The binder covers a mostly helical surface of the DNA mimic protein DMP19 C-terminal domain-containing protein from Actinoplanes, where nonpolar side chains and glycines lie among charged residues. All structures and binding outcomes here come from computation, not experiment.

Target sequence: MNVIDAVWKRACGHQGGGVGDRHLSALLLVHGAMLNGGAGTAVVGFDPAELRAAVEACEYFGLNGLASLFREIPAAAASADDEERLNAAFQDMDPDGLMVPAAFEDRYAATPEDFDPVAKRRFGRGER

Starting minibinder, 63 residues: MREKFEPYEEKRPEFEEALRRNGVSERDIELVSFLANYYLFYNDEASIEEVVQALIDLLERRR

Predicted starting complex, target first:
């Protein structure tokens, strides 16, 4: 298992302490909820601080279109038209959910020091 | 979107049932169940138990 796999895995569980780890975790949580239930799920399920953290994480990973969309998630609380519009925009922007893995790999390659180290020589290989 | 995660979606009822057995509310399951798909995206040999424990740990830190 390579370092990318390990960093991603711990981010899904919110276990890394580096600035990159924290942004990845914040992004995956809200983005996953958008994929699963959309803006209505996200606006009800996350407090404002979690939504703001996801916006900042989008900016960190260079996903500025997604950041703008996530800023609007609170509008879904009061408007079914806004919820539907946001869900359509999200589907158009990231239909496969692959935008985040790609941005993560690019950012990790550029600034690996933003992520906590992985003890690679003691870490098992699940596969090669 | 769902096509890329379709192999992991086949396991999703098993993940959700395991979360329920661990006392996770239906609301929290809805919020985090897609993270199982994300976890498996880079770690497709992970066991059900490993993924479920990671999600439980996340939910405990949110509190």
């Amino acid at each position: 298992m390579n370092v990318i796999d390990a960093v991603w895995k711990r981010a899904c569980g919110h276990q890394g302490g580096g600035v990159g780890d924290r942004h990845l975790s914040a992004l995956l949580l809200v983005h996953g909820a958008m994929l699963n239930g959309g803006a209505g799920t996200a606006v009800v399920g996350f407090d404002p601080a979690e939504l703001r953290a996801a916006v900042e994480a989008c900016e960190y990973f260079g996903l500025n279109g997604l950041a703008s969309l996530f800023r609007e998630i609170p509008a879904a609380a009061a408007s079914a038209d806004d919820e539907e519009r946001l869900n359509a925009a999200f589907q158009d922007m990231d239909p496969d959910g692959l935008m985040v893995p790609a941005a993560f790999e690019d950012r990790y390659a550029a600034t690996p020091e933003d992520f906590d180290p992985v003890a690679k020589r003691r870490f098992g290989r699940g596969e090669r | 979107m769902r096509e890329k995660f379709e192999p992991y979606e086949e396991k999703r009822p098993e993940f959700e049932e395991a979360l329920r057995r661990n006392g996770v509310s239906e609301r929290d399951i809805e919020l985090v169940s897609f993270l199982a798909n994300y976890y498996l995206f880079y770690n497709d040999e992970a066991s059900i138990e490993e993924v479920v424990q990671a999600l439980i740990d996340l939910l405990e830190r949110r509190r």

The binder's second helix runs across target Trp8, Leu28, Leu29 and Gly32, while its third meets Gly13 and His14. Mutations always refer to the binder, and each mutant is made from, and compared with, the best design so far.

What do E30Y, Y38I and Y39W do together?

Prediction: The effect is strongly negative, and the binder cannot be placed reliably. All three alter the second helix. Ile38 cannot keep tyrosine's hydrogen bond to target His31 and may cover Trp8 poorly, but the added bulk at 30 or 39 could also matter.

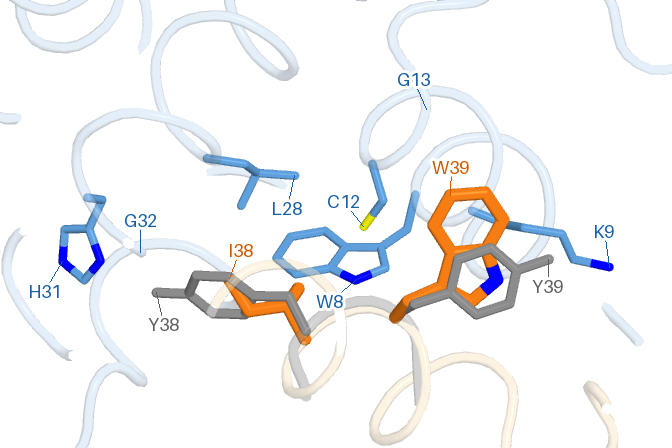
Y38I and Y39W laid onto the earlier pose near target Trp8, Lys9 and His31, with old side chains gray, new ones orange and target residues blue. Here and below, any dashes link polar atoms that lie close in one sampled model; the discussion ignores those that don't recur across predictions.

How do M1V, F41Y and D57T fare?

Prediction: The effect is neutral, so they are not kept. At the binder's tip, Val1 trades packing for a backbone hydrogen bond to target Asp96. Tyr41 meets target Leu98 and Pro101 as phenylalanine does, and position 57 stays peripheral.

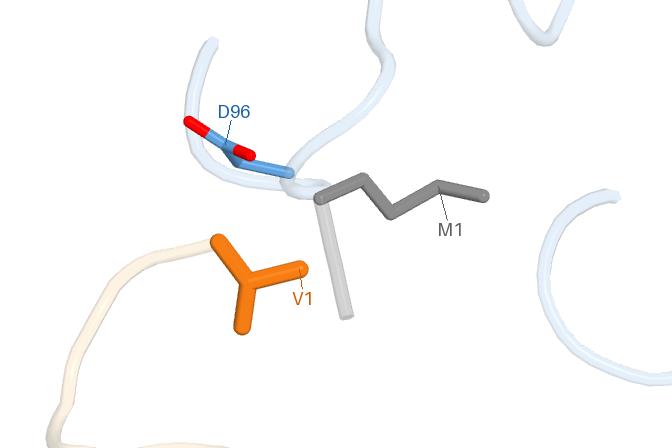
M1V beside target Asp96, with the old binder laid onto the new pose.

What happens with L58G, in the third helix?

Prediction: Little changes, and leucine stays. It rests against target Gly13, His14 and Leu29, whereas glycine only grazes this patch, suggesting that leucine's packing brings little net benefit.

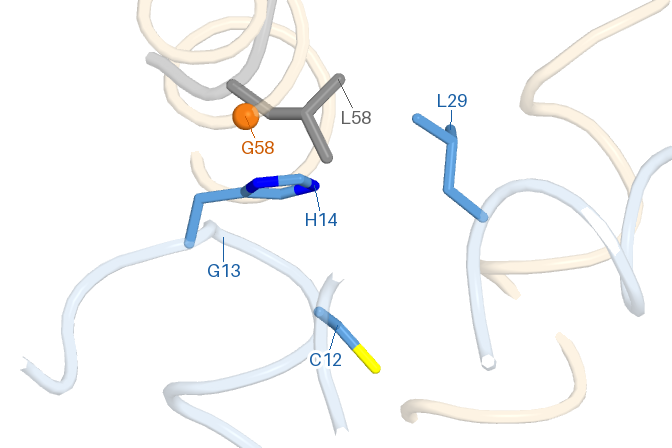
L58G near target Gly13, His14 and Leu29.

What about L58T?

Prediction: A large positive effect makes this the best design so far. Threonine keeps leucine's packing partners and adds hydrogen bonds to the target backbone at Cys12 and His14. Its small, hydroxyl-bearing side chain probably suits this exposed backbone better than pure hydrocarbon does.

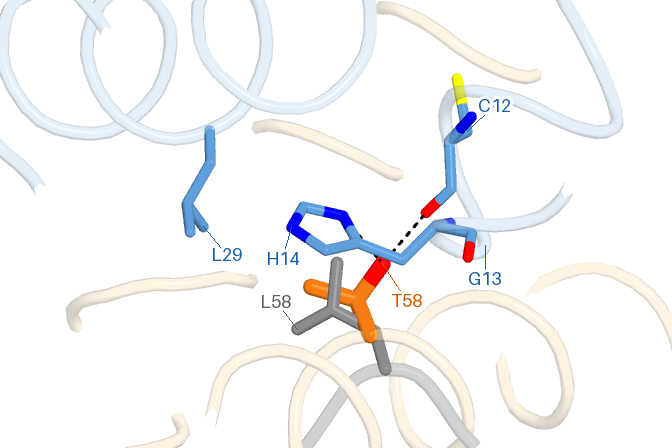
L58T with target Cys12, Gly13, His14 and Leu29.

What follows from E30Q, F34I and F41H?

Prediction: These second-helix mutations have a strongly negative effect. Gln30 loses the hydrogen bond to target Thr41, and His41 loses contact with target Leu98. Ile34 still reaches target Gly32, though a branched chain may cover glycine less well than a flat ring.

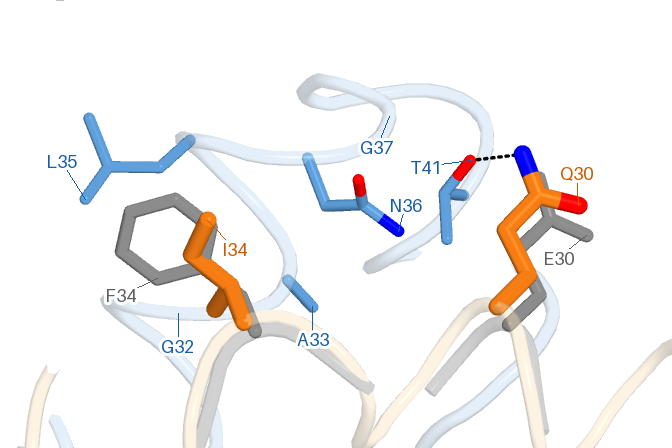
F34I and E30Q near target Gly32, Asn36 and Thr41.

How does the binder respond to K4Y, R27W and E30Y?

Prediction: The result is about even, and none is retained. Tyr4 gains contact with target Asp96, and Trp27 with target Val44 and Gly45, while Tyr30 preserves glutamate's contacts. Extra aromatic packing at the rim seems to add little.

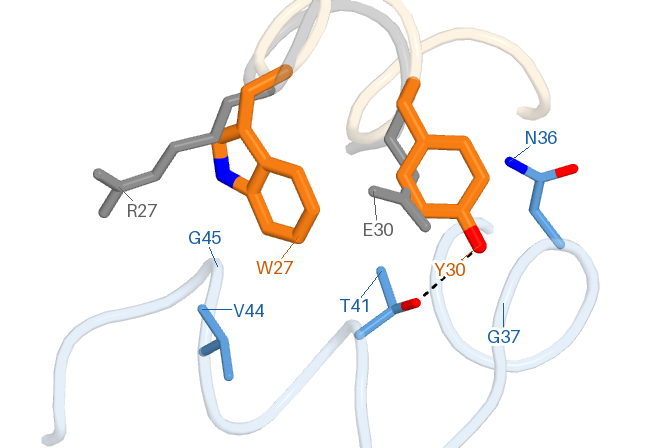
E30Y and R27W beside target Thr41, Val44 and Gly45.

What does L35Y do?

Prediction: Its effect is strongly negative, leaving no dependable pose. The binder's Leu35, midway along the second helix, nestles against target Leu28 and Leu29. That nonpolar spot probably cannot accommodate a larger ring with a polar tip.

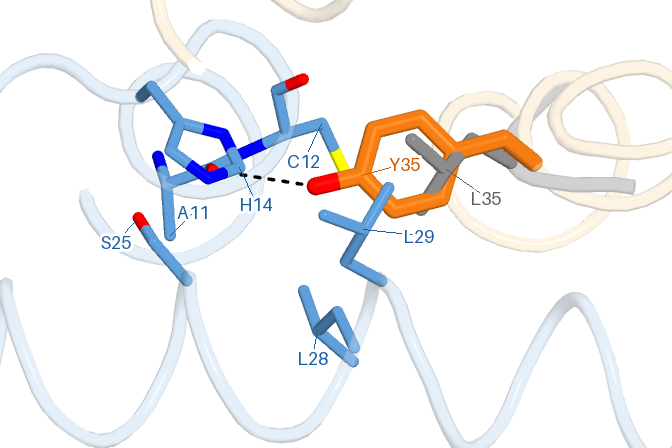
L35Y near target Cys12, Leu28 and Leu29.

What comes of pairing Y38F with Y42R?

Prediction: The effect is positive, and both carry forward. Phe38 gives up the hydrogen bond to target His31 but adds packing with target Gly32 and Leu35. One turn along, Arg42 exchanges some of tyrosine's packing for salt bridges to target Asp5 and Glu105. Either the nonpolar fit or the charge pairing could account for the gain.

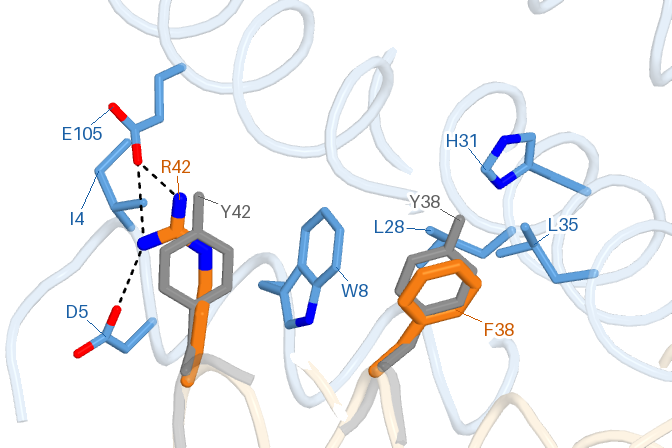
Y38F and Y42R among target Asp5, Trp8, His31 and Glu105.

How do R2M, E30A and N43D affect the design?

Prediction: Together they are positive, and all join the best design so far. Near the binder's start, Met2 loses arginine's hydrogen bond but lies against target Leu35 and Gly97. Ala30 lets go of target Thr41 while keeping its backbone bond to Asn36. In the loop after the second helix, Asp43 adds a salt bridge to target Lys9, a plausible but unisolated contribution.

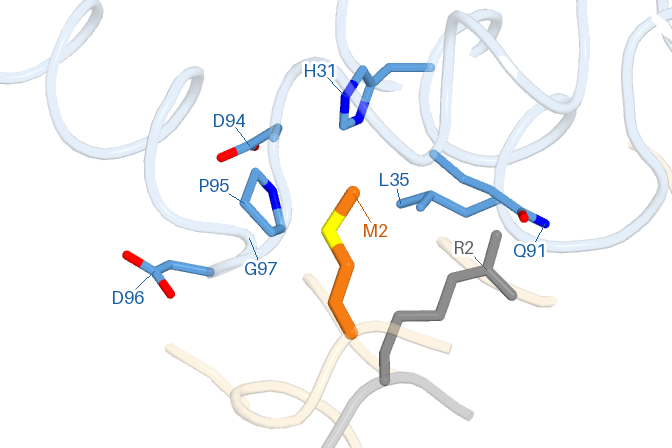
R2M near target Leu35, Asp96 and Gly97.

What if R42M accompanies T58I?

Prediction: A large negative effect follows. Met42 keeps contact with target Trp8 but forfeits the salt bridges, and Ile58 loses threonine's hydrogen bonds to the target backbone. Both remove polar partners, which likely explains the decline.

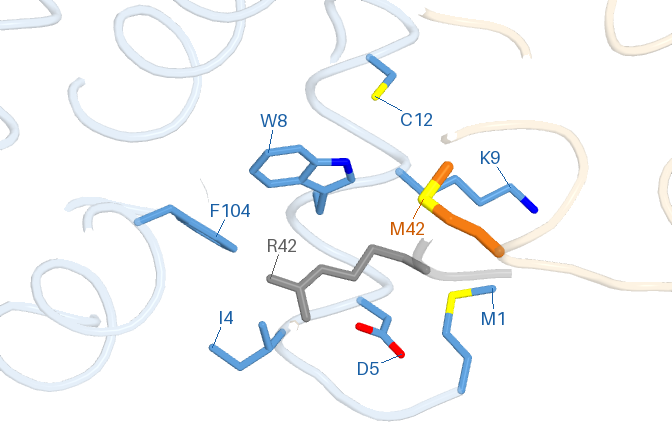
R42M beside target Asp5, Trp8 and Lys9.

Where do L31E, F34Y and A54G lead?

Prediction: The outcome is sharply negative, with no trustworthy pose. Glu31 brings charge where leucine meets target Thr41, Gly45 and Phe46, and Tyr34 adds a hydroxyl to the ring covering target Gly32. Gly54 may also loosen the third helix.

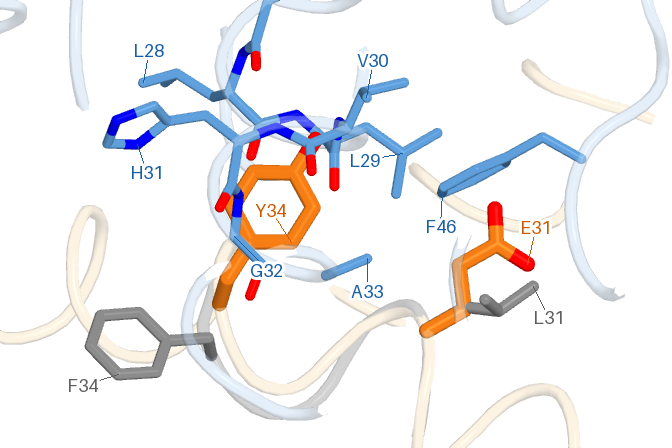
F34Y and L31E laid onto the earlier pose near target Gly32 and Phe46.

What is the effect of F5T, in the first helix?

Prediction: It is strongly negative. Phe5 lies against target Gly97, whereas threonine finds no lasting contact, and the binder's Asp57 also loses its hydrogen bond to target Gln15. The ring may help seat the binder as a whole.

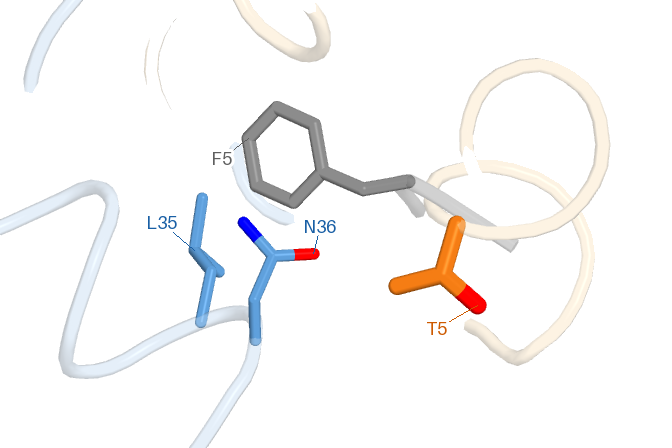
F5T near target Leu35 and Asn36, with the old binder laid onto the new pose.

How do D57T and T58L perform together?

Prediction: The pair is heavily negative, and its placement is uncertain. It replaces Asp57, which bonds to target Gln15, and removes the hydroxyl at 58. Those losses may matter, but hardly explain the severity, since both new residues occur together in an earlier mutant that holds its pose.

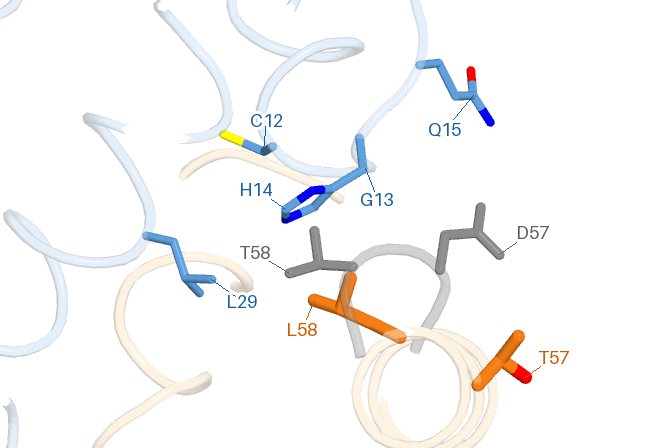
T58L and D57T near target Cys12, His14 and Gln15.

What results from L31A, F38Y and A54Q?

Prediction: The effect is negative by a wide margin. Ala31 loses leucine's packing, and Tyr38 shifts from target Leu28 and Gly32 toward Asp96 and Leu98. Gln54 gains a hydrogen bond to the backbone of target Lys9, but the binder's Glu50 loses its salt bridge to that lysine.

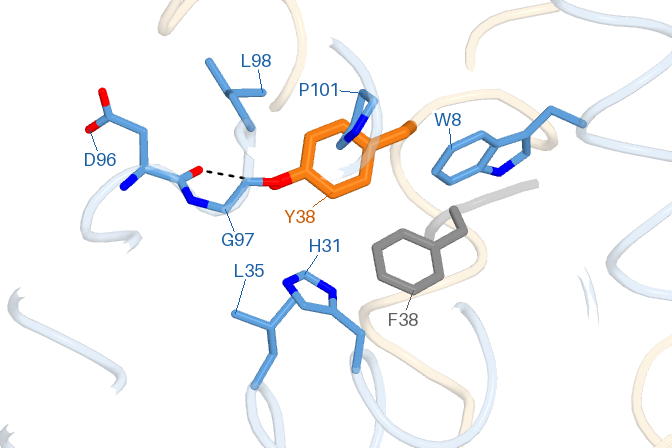
F38Y among target Trp8, Asp96 and Leu98.

What do F38L, T58K and R61A bring?

Prediction: They have a large negative effect, and no reliable complex emerges. Leu38 removes the ring beside target Trp8, Lys58 puts a long charged chain in threonine's place, and Ala61 is probably too short to reach target His14 and Gln15 as arginine does.

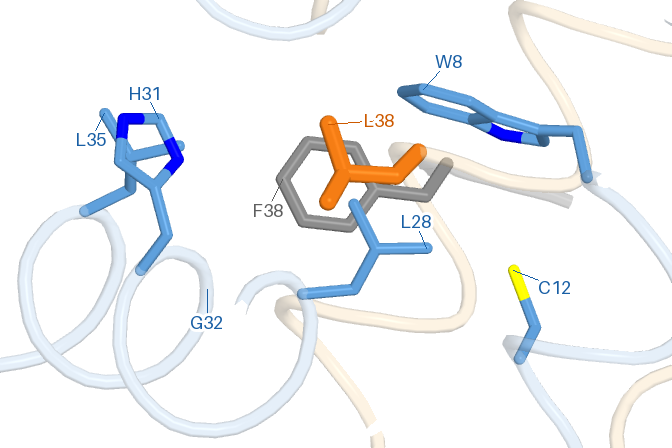
F38L laid onto the earlier pose near target Trp8, Leu28 and Gly32.

And L31A with R42Q?

Prediction: The effect is strongly negative, with the pose unresolved. Alanine presumably cannot fill leucine's space beside target Phe46, and neutral glutamine cannot form arginine's salt bridges. Their separate costs are unknown.

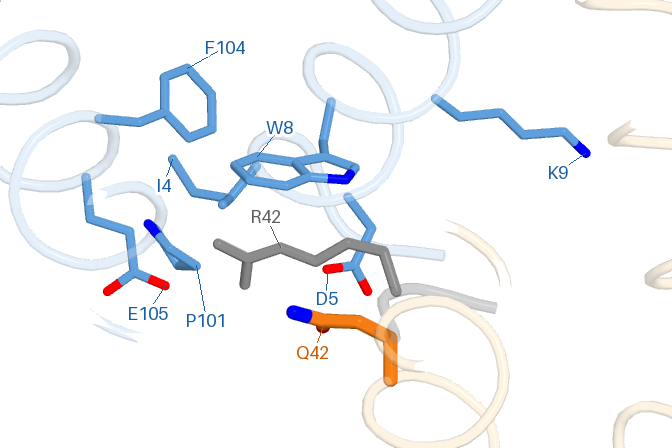
R42Q near target Asp5, Trp8 and Glu105.

What happens with S33Y, F38W and A54N?

Prediction: This mutant's effect is deeply negative, and it finds no convincing placement. Ser33 only brushes target Asn36, as Ala54 does target Cys12 and Gly13, while Phe38 sits centrally against target Trp8. All three side chains grow, so crowding is a possible cause.

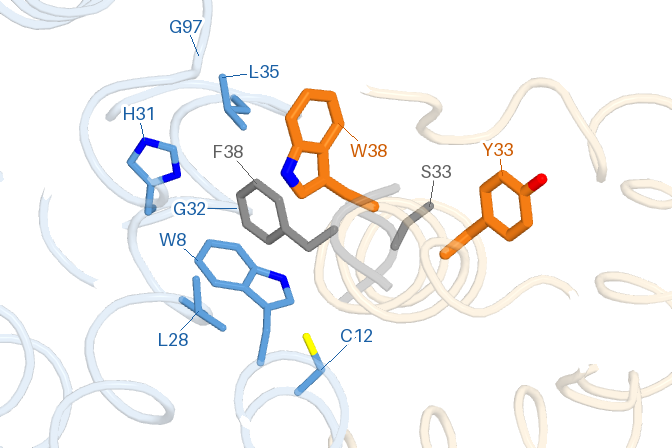
F38W and S33Y laid onto the earlier pose near target Trp8, His31 and Gly32.

The best design overall carries R2M, E30A, Y38F, Y42R, N43D and L58T. Their combined predicted effect is strongly positive relative to the start, and the interface is modelled with confidence.

Final sequence: MMEKFEPYEEKRPEFEEALRRNGVSERDIALVSFLANFYLFRDDEASIEEVVQALIDTLERRR

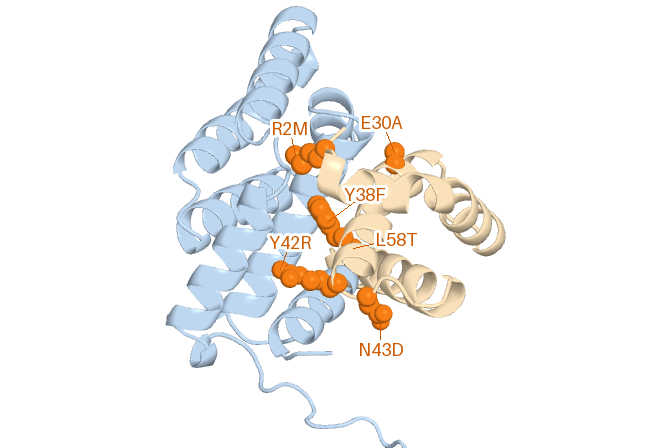
The final complex, with the target pale blue, the binder pale orange and side chains that differ from the start as orange spheres.

Against this target, the predictions favor a nonpolar face on the binder's second helix: Leu31 beside target Phe46, Phe34 over target Gly32, Leu35 against target Leu28 and Leu29, and Phe38 and Phe41 around target Trp8. They also favor keeping the first helix's Phe5 against target Gly97.

Around that core, they favor matched polar groups. The clearest case is Thr58, whose small side chain hydrogen-bonds to the target backbone. Arg42 facing target Asp5 and Glu105, and Asp43 facing target Lys9, are supported only in combination with other mutations.

The predictions argue against tyrosine at binder position 35 and threonine at 5. Less directly, they disfavor shrinking or charging 31, putting an aliphatic chain or tryptophan at 38, and replacing Arg42 or Thr58 with side chains that cannot keep their polar contacts. Extra aromatic bulk at the rim brings no clear predicted gain.